Shaping a nanobody to a Bacteroidota DUF3024 protein

This site on a DUF3024 domain-containing protein from Bacteroidota poses a mixed chemical problem. Nonpolar side chains from strands, helices and loops lie among charged residues and stretches of open backbone, so a binder has to cover greasy surface without stranding polar groups. The binder here is a nanobody. All structures and binding outcomes are computed predictions, with no experiment behind them.

The target sequence: MLNLAKEFKHIISSLKILKYVNERTLFTCKVIITFYNKSTLSVKEYRFANKERKYSFHWMDKNHKMIIRWDNAEHWKNISTFPHHKHIGKNVFPTTEITLEQVLIEIEKHINRPKN

The starting nanobody: QVQLQESGGGLVQAGGSLRLSCAASGGTSGINEMGWFRQAPGKEREFVAASFLVVGLTYYADSVRGRFTISRDNAKNTVYLEMNSLKPEDTAVYYCAASNRTEIRIGYEEDYRFWGQGTQVTVSS

Computed backbone of the complex, before any changes:
């Protein structure tokens, strides 16, 4: 079985664990990832006994202003991907359910994007 | 005390594959990262790969990217290194290492507090 490894070493400088609980009926994870460009990603993920998953991935620049937030809070019922969505500026866009790895791929693209 | 036990080293021809295992025992709660370092004769020990347990992130040294895969079995507190397309320059003693720090710098050897004894990998041309 091939495990596709994605390297994030060139963009991630450090990780800080704020909370971690992994029990039979409850998963809670809160982590801050710091990138070399001084932006940060706040990772919050919860899984419950009924297998419901709640997440928030909040990416901020060095001045703590939001760049993108991906979450599945149930506030945007008219989005085609409800409850999953992302925030860019003041706008909300559809996105399918997303994992931390997929968020990091998106962030890597933004950090490594050539300046035109 | 956390104890790390490597296995799976040996002699293999260039282009071949090996799978290393590292089992952690003895008070393993609080282990946040497990990984592999290697030391070739006459060289400094270098980072190979690591898995950050809390969020399932993996990291690889540039020299092994695409050829090596780190994986883990959380129930067994065991990390694996699957090594493919092996080259003579992969010849080294491979060390398993573990960290219990809550703030971790990527690939930084000094953040790893627990170390195995090492297992020899020899790749013949």
């Amino acid at each position: 079985m091939l495990n596709l490894a994605k390297e994030f070493k060139h963009i991630i400088s450090s990780l800080k664990i704020l909370k971690y609980v992994n029990e039979r009926t409850l998963f809670t994870c809160k982590v801050i990832i710091t990138f070399y460009n001084k932006s940060t990603l706040s990772v919050k993920e919860y899984r419950f006994a009924n297998k419901e998953r709640k997440y928030s991935f909040h990416w901020m620049d060095k001045n703590h202003k939001m760049i993108i937030r991906w979450d599945n809070a149930e506030h945007w019922k008219n989005i085609s991907t409800f409850p999953h969505h992302k925030h860019i500026g003041k706008n909300v866009f559809p996105t399918t359910e997303i994992t931390l790895e997929q968020v990091l791929i998106e962030i890597e693209k933004h950090i490594n994007r050539p300046k035109n | 005390q956390v104890q790390l036990q490597e296995s799976g080293g040996g002699l293999v021809q260039a282009g071949g594959s090996l799978r290393l295992s590292c089992a952690a025992s003895g008070g393993t709660s609080g282990i946040n990262e497990m990984g592999w370092f290697r030391q070739a004769p006459g060289k400094e020990r270098e980072f190979v790969a690591a898995s950050f347990l809390v969020v399932g992130l993996t990291y690889y040294a540039d020299s092994v990217r695409g050829r090596f895969t780190i994986s883990r079995d959380n129930a067994k507190n065991t990390v694996y290194l699957e090594m493919n397309s092996l080259k003579p320059e992969d010849t080294a003693v491979y060390y398993c290492a573990a960290s219990n720090r809550t703030e971790i710098r990527i690939g930084y050897e000094e953040d790893y507090r627990f170390w195995g004894q090492g297992t020899q990998v020899t790749v013949s041309s």

Residues are numbered sequentially along each chain, not by an antibody scheme. At the start, the binder's CDR2 lies against nonpolar target residues, its CDR3 pairs with the target's backbone at L15 and I17, and its framework R65 forms a salt bridge with target E7. Each variant is made from, and compared with, the best design so far, called the template.

After V54→P, how well does this binder bind? Probably less well than before. In the template, V54 of CDR2 rests against target I17 and Y20. The variant has no reliable modelled pose, so contacts cannot explain the decline. Proline restricts the backbone, which may not suit the loop in its present form.

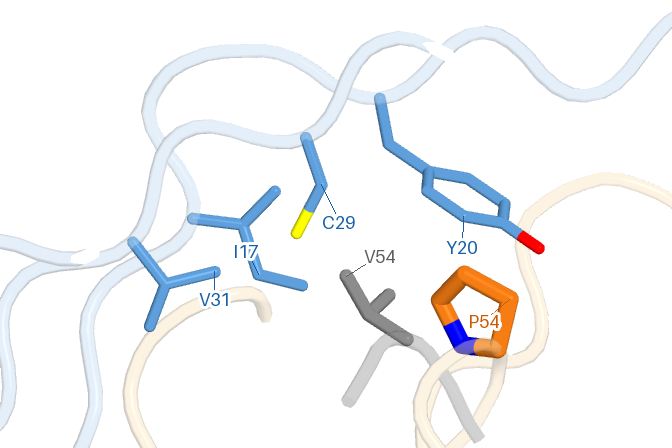
V54→P laid onto the template's pose near target I17 and Y20, with the old side chain gray, the new one orange and target residues blue. Only one of the repeated predictions is pictured each time, with dashes for its possible hydrogen bonds; a bond that most other predictions lack is treated as absent in the text.

Is predicted binding diminished in the L57→D/E103→L variant? Yes, diminished. CDR2's L57 had touched target F8 and L104, and CDR3's E103 had lain against target K16; now no dependable pose emerges. Putting a charge on a nonpolar patch and removing an acid beside a lysine could both be costly, but their effects cannot be separated.

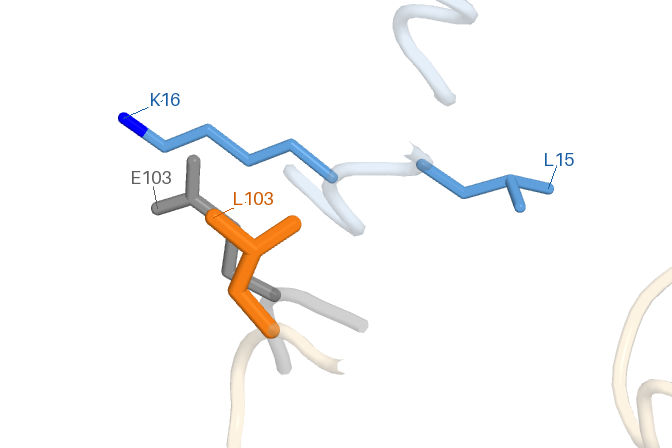
E103→L laid onto the template's pose beside target L15 and K16.

Is predicted binding lower or higher after V54→W? Lower. Valine's contacts with target I17 and Y20 give way to an uncertain placement of the binder. Tryptophan is nonpolar too, but its double ring may be too bulky here.

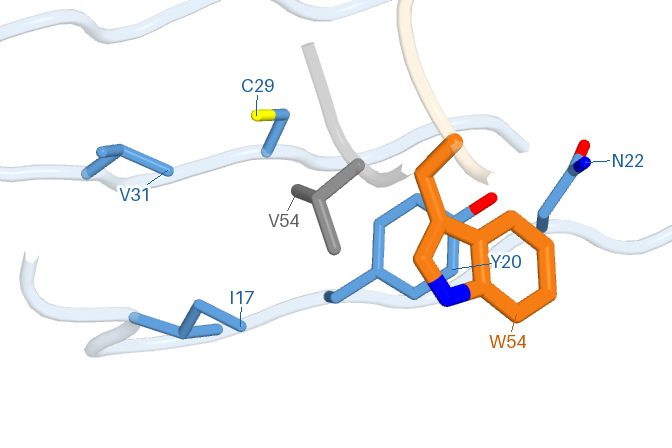
V54→W laid onto the template's pose near target I17, Y20 and V31.

After Y59→T/I106→S, how well does the nanobody bind? Probably worse than the template. CDR3's I106 had packed against target K9, I12 and L15, which CDR2's Y59 only grazed. The variant finds no convincing pose. Two small polar side chains plausibly leave this patch poorly covered, though either could be responsible.

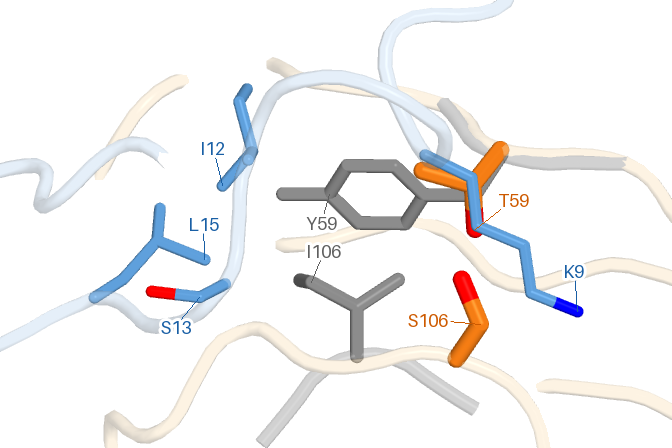
Y59→T/I106→S laid onto the template's pose near target K9, I12 and L15.

Does the L57→W variant show diminished binding? Yes, according to the prediction. Leucine fits against target F8 and L104, whereas with tryptophan the complex cannot be modelled with confidence. The larger, rigid ring may crowd that space.

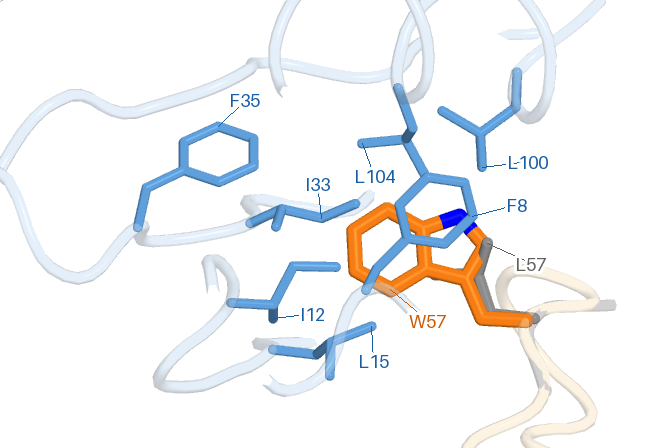
L57→W laid onto the template's pose among target F8, L100 and L104.

Is binding expected to be lower or higher after L57→V? Lower, again without a trustworthy pose. Valine is shorter and branches nearer the backbone, so it may fall short of target F8 and L104. With both larger and smaller replacements faring worse, leucine's shape seems to matter as well as its greasiness.

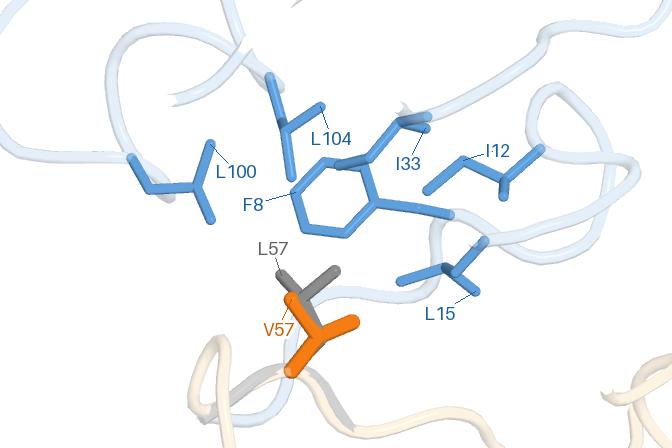
L57→V laid onto the template's pose near target F8 and L104.

How well does the binder bind after R105→K? Probably about as well as before. Both side chains are positive, and both only brush target S13 from CDR3. Elsewhere, binder Y60 gains a backbone hydrogen bond to target E7, while a few packing contacts lapse and binder R65 nears the like-charged target K9. The starting design remains the template.

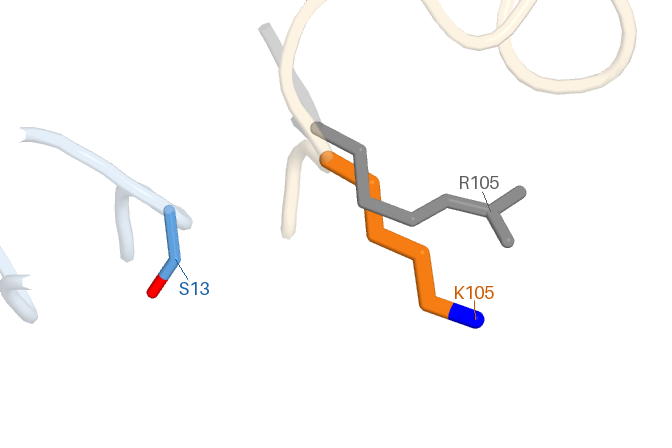
R105→K beside target S13.

Is predicted binding diminished in the V55→L variant? No, it is enhanced. Leucine keeps this CDR2 position's contacts with target V31 and L100 and also reaches I33. The extra length probably fills this nonpolar pocket better, even though binder I106 loses touch with target K9. This variant becomes the template.

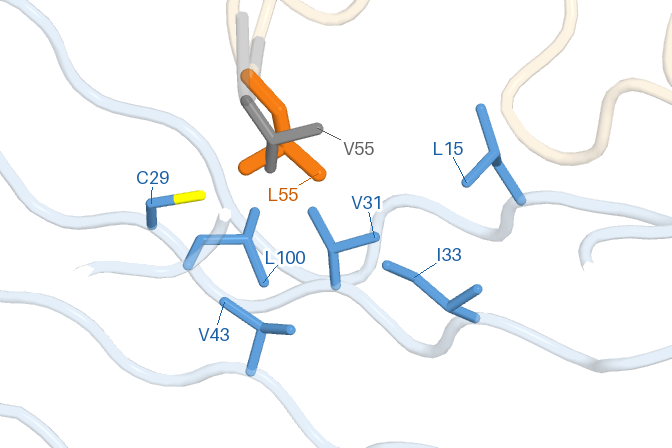
V55→L among target V31, I33 and L100.

Is modelled binding lower or higher after G56→L? Lower. The CDR2 glycine has no steady target contact, and leucine merely skims target L4, while binder Y59 gains contact with target K9. These contacts do not explain the loss. The loop may need backbone angles that glycine adopts most easily.

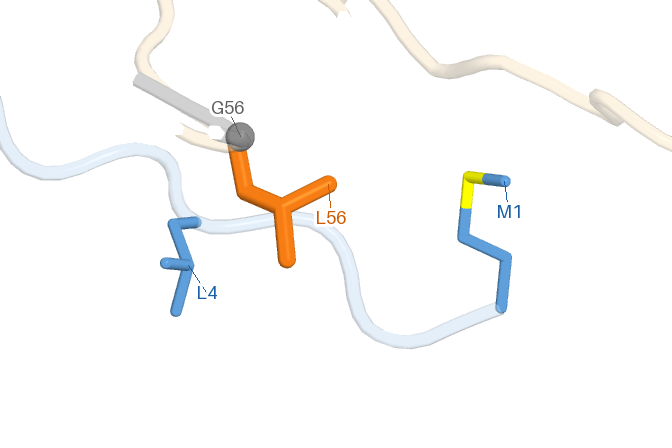
G56→L near target M1 and L4.

After L55→F, how well does this binder bind? Probably much as the template does. Phenylalanine retains target V31 and L100, trades I33 for L4, C29 and V43, and forms a backbone hydrogen bond with L4. Binder Y59 picks up target K9, but binder F52 loses target I17. The pocket appears to accept a ring without rewarding it, and leucine stays.

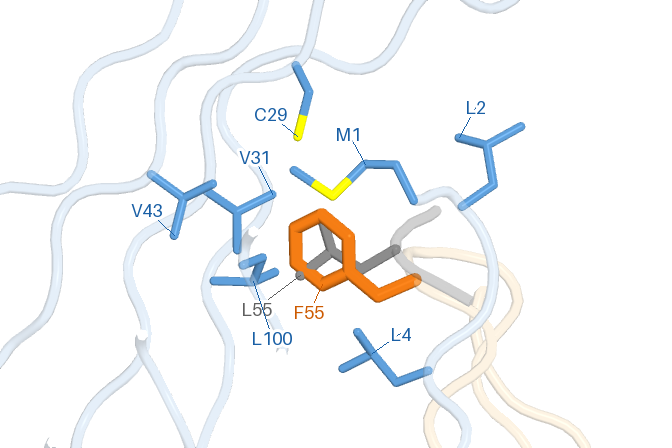
L55→F among target L4, C29, V31, V43 and L100.

Is binding diminished in the L55→Y/Y59→D variant? Yes, the prediction is far worse, with no credible pose. L55 had sat among target V31, I33 and L100, and Y59 had lightly touched target L15. Since phenylalanine is tolerated at 55, ring size alone is an unlikely cause. A buried tyrosine hydroxyl, a new charge near L15, or both may be to blame.

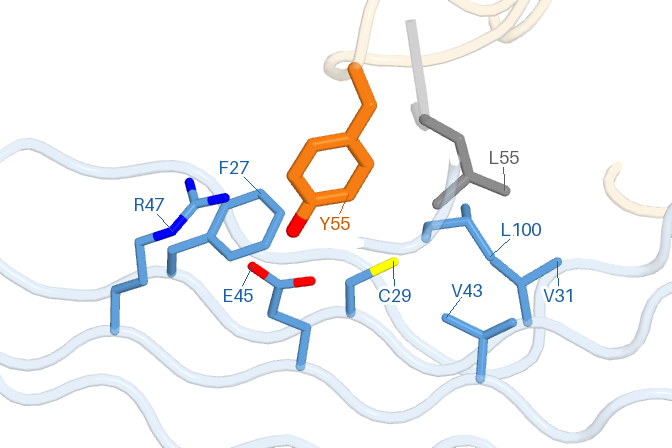
L55→Y laid onto the template's pose near target V31, V43 and L100.

Is predicted binding lower or higher after V54→P, now on the template carrying L55? Higher. Proline touches target I17 and Y20 just as valine does, but its neighbors shift: binder F52 gains target V31, L55 gains C29, and Y59 gains K9. Binder I106 gives up target I12 and a backbone hydrogen bond with S13. The same substitution fared worse beside V55, so proline may set a loop shape that pays off only with the longer neighbor. It is carried forward.

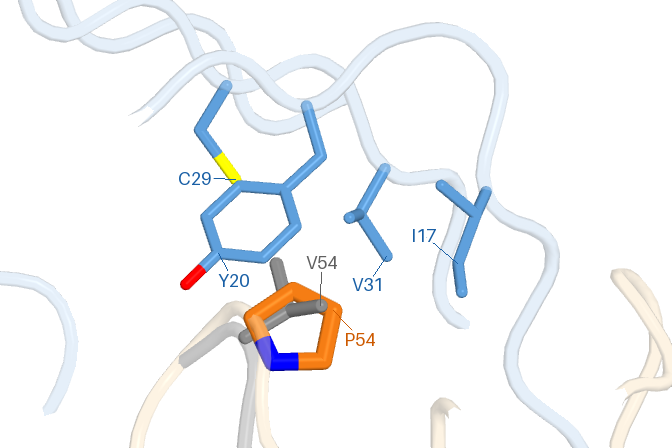
V54→P beside target I17, Y20, C29 and V31.

After F52→W/L53→I, how well does the nanobody bind? Probably far less well. In CDR2, F52 had spanned target L15, I17 and V31, while L53 made slight contact with target Y20. The variant cannot be placed reliably. A larger ring might overfill the space, or isoleucine's branching might distort the loop; neither is tested alone.

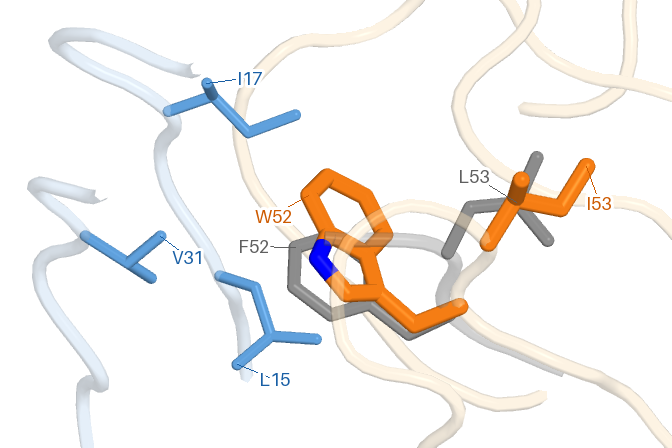
F52→W/L53→I laid onto the template's pose near target L15, I17 and V31.

Is modelled binding diminished in the N32→Y/Y59→F variant? No, it improves. In CDR1, tyrosine adds target Y20 to asparagine's contact with I17. At 59, phenylalanine adds target I12 and L15 to K9, perhaps settling closer without the hydroxyl. Binder L53 now packs against target Y20, G56 forms a backbone hydrogen bond with L4, and L55 exchanges C29 for I33, while I106 loses K9. Both substitutions widen nonpolar contact, so neither can claim the gain alone, and both enter the template.

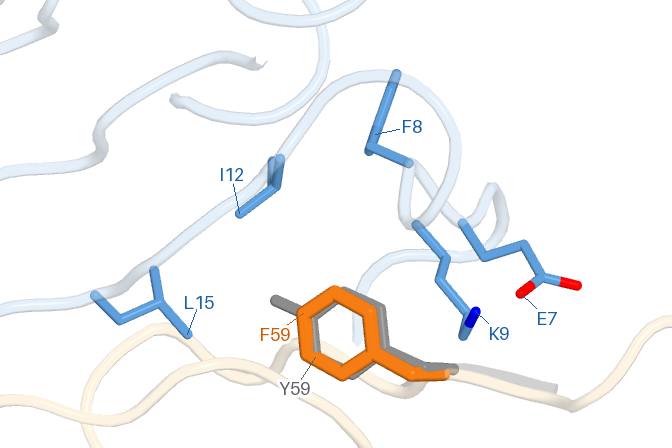
Y59→F near target K9, I12 and L15.

Is binding predicted to be lower or higher after T102→V? Neither; it is essentially the same. This CDR3 residue keeps its backbone hydrogen bond with target I17, and valine adds contact with target K16. A main-chain bond is presumably indifferent to such a similarly shaped side chain. The template keeps threonine.

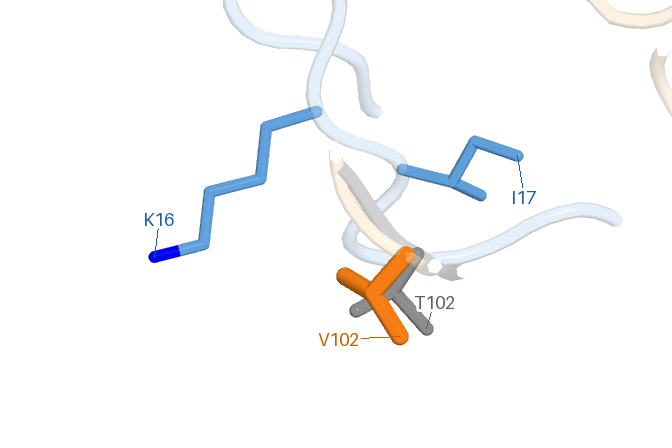
T102→V beside target K16 and I17.

The best design overall carries N32→Y/V54→P/V55→L/Y59→F. It has a confidently modelled interface and is predicted to bind far better than the start.

Its sequence: QVQLQESGGGLVQAGGSLRLSCAASGGTSGIYEMGWFRQAPGKEREFVAASFLPLGLTFYADSVRGRFTISRDNAKNTVYLEMNSLKPEDTAVYYCAASNRTEIRIGYEEDYRFWGQGTQVTVSS

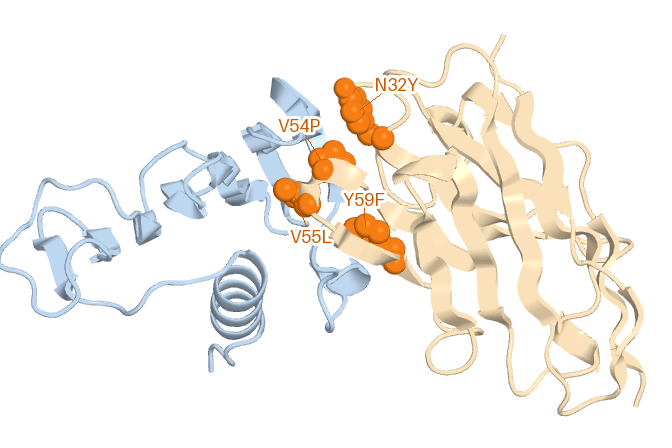
The final complex, with the target pale blue, the binder pale orange and side chains that differ from the start as orange spheres.

What does this target want from a binder? The predictions favor a closely fitted nonpolar CDR2. That means leucine at 55 reaching target V31, I33, V43 and L100, with phenylalanine doing about as well, and proline at 54 once that leucine is present. They favor keeping F52 over target L15, I17 and V31, glycine at 56, and leucine at 57, which ends up against target L4. Y32 and F59, tested as a pair, extend aromatic cover over target I17 and Y20 and over K9, I12 and L15.

Around this core, binder T102 and I104 hydrogen-bond to the target's backbone, I106 covers target L15, and R65 pairs with target E7. Conservative substitutions at 102 and 105 make little difference. The predictions argue against tryptophan at 54 or 57, valine at 57 and leucine at 56. Less certainly, because these come only in pairs, they also discourage tryptophan at 52 and added charges or hydroxyls facing the nonpolar patches.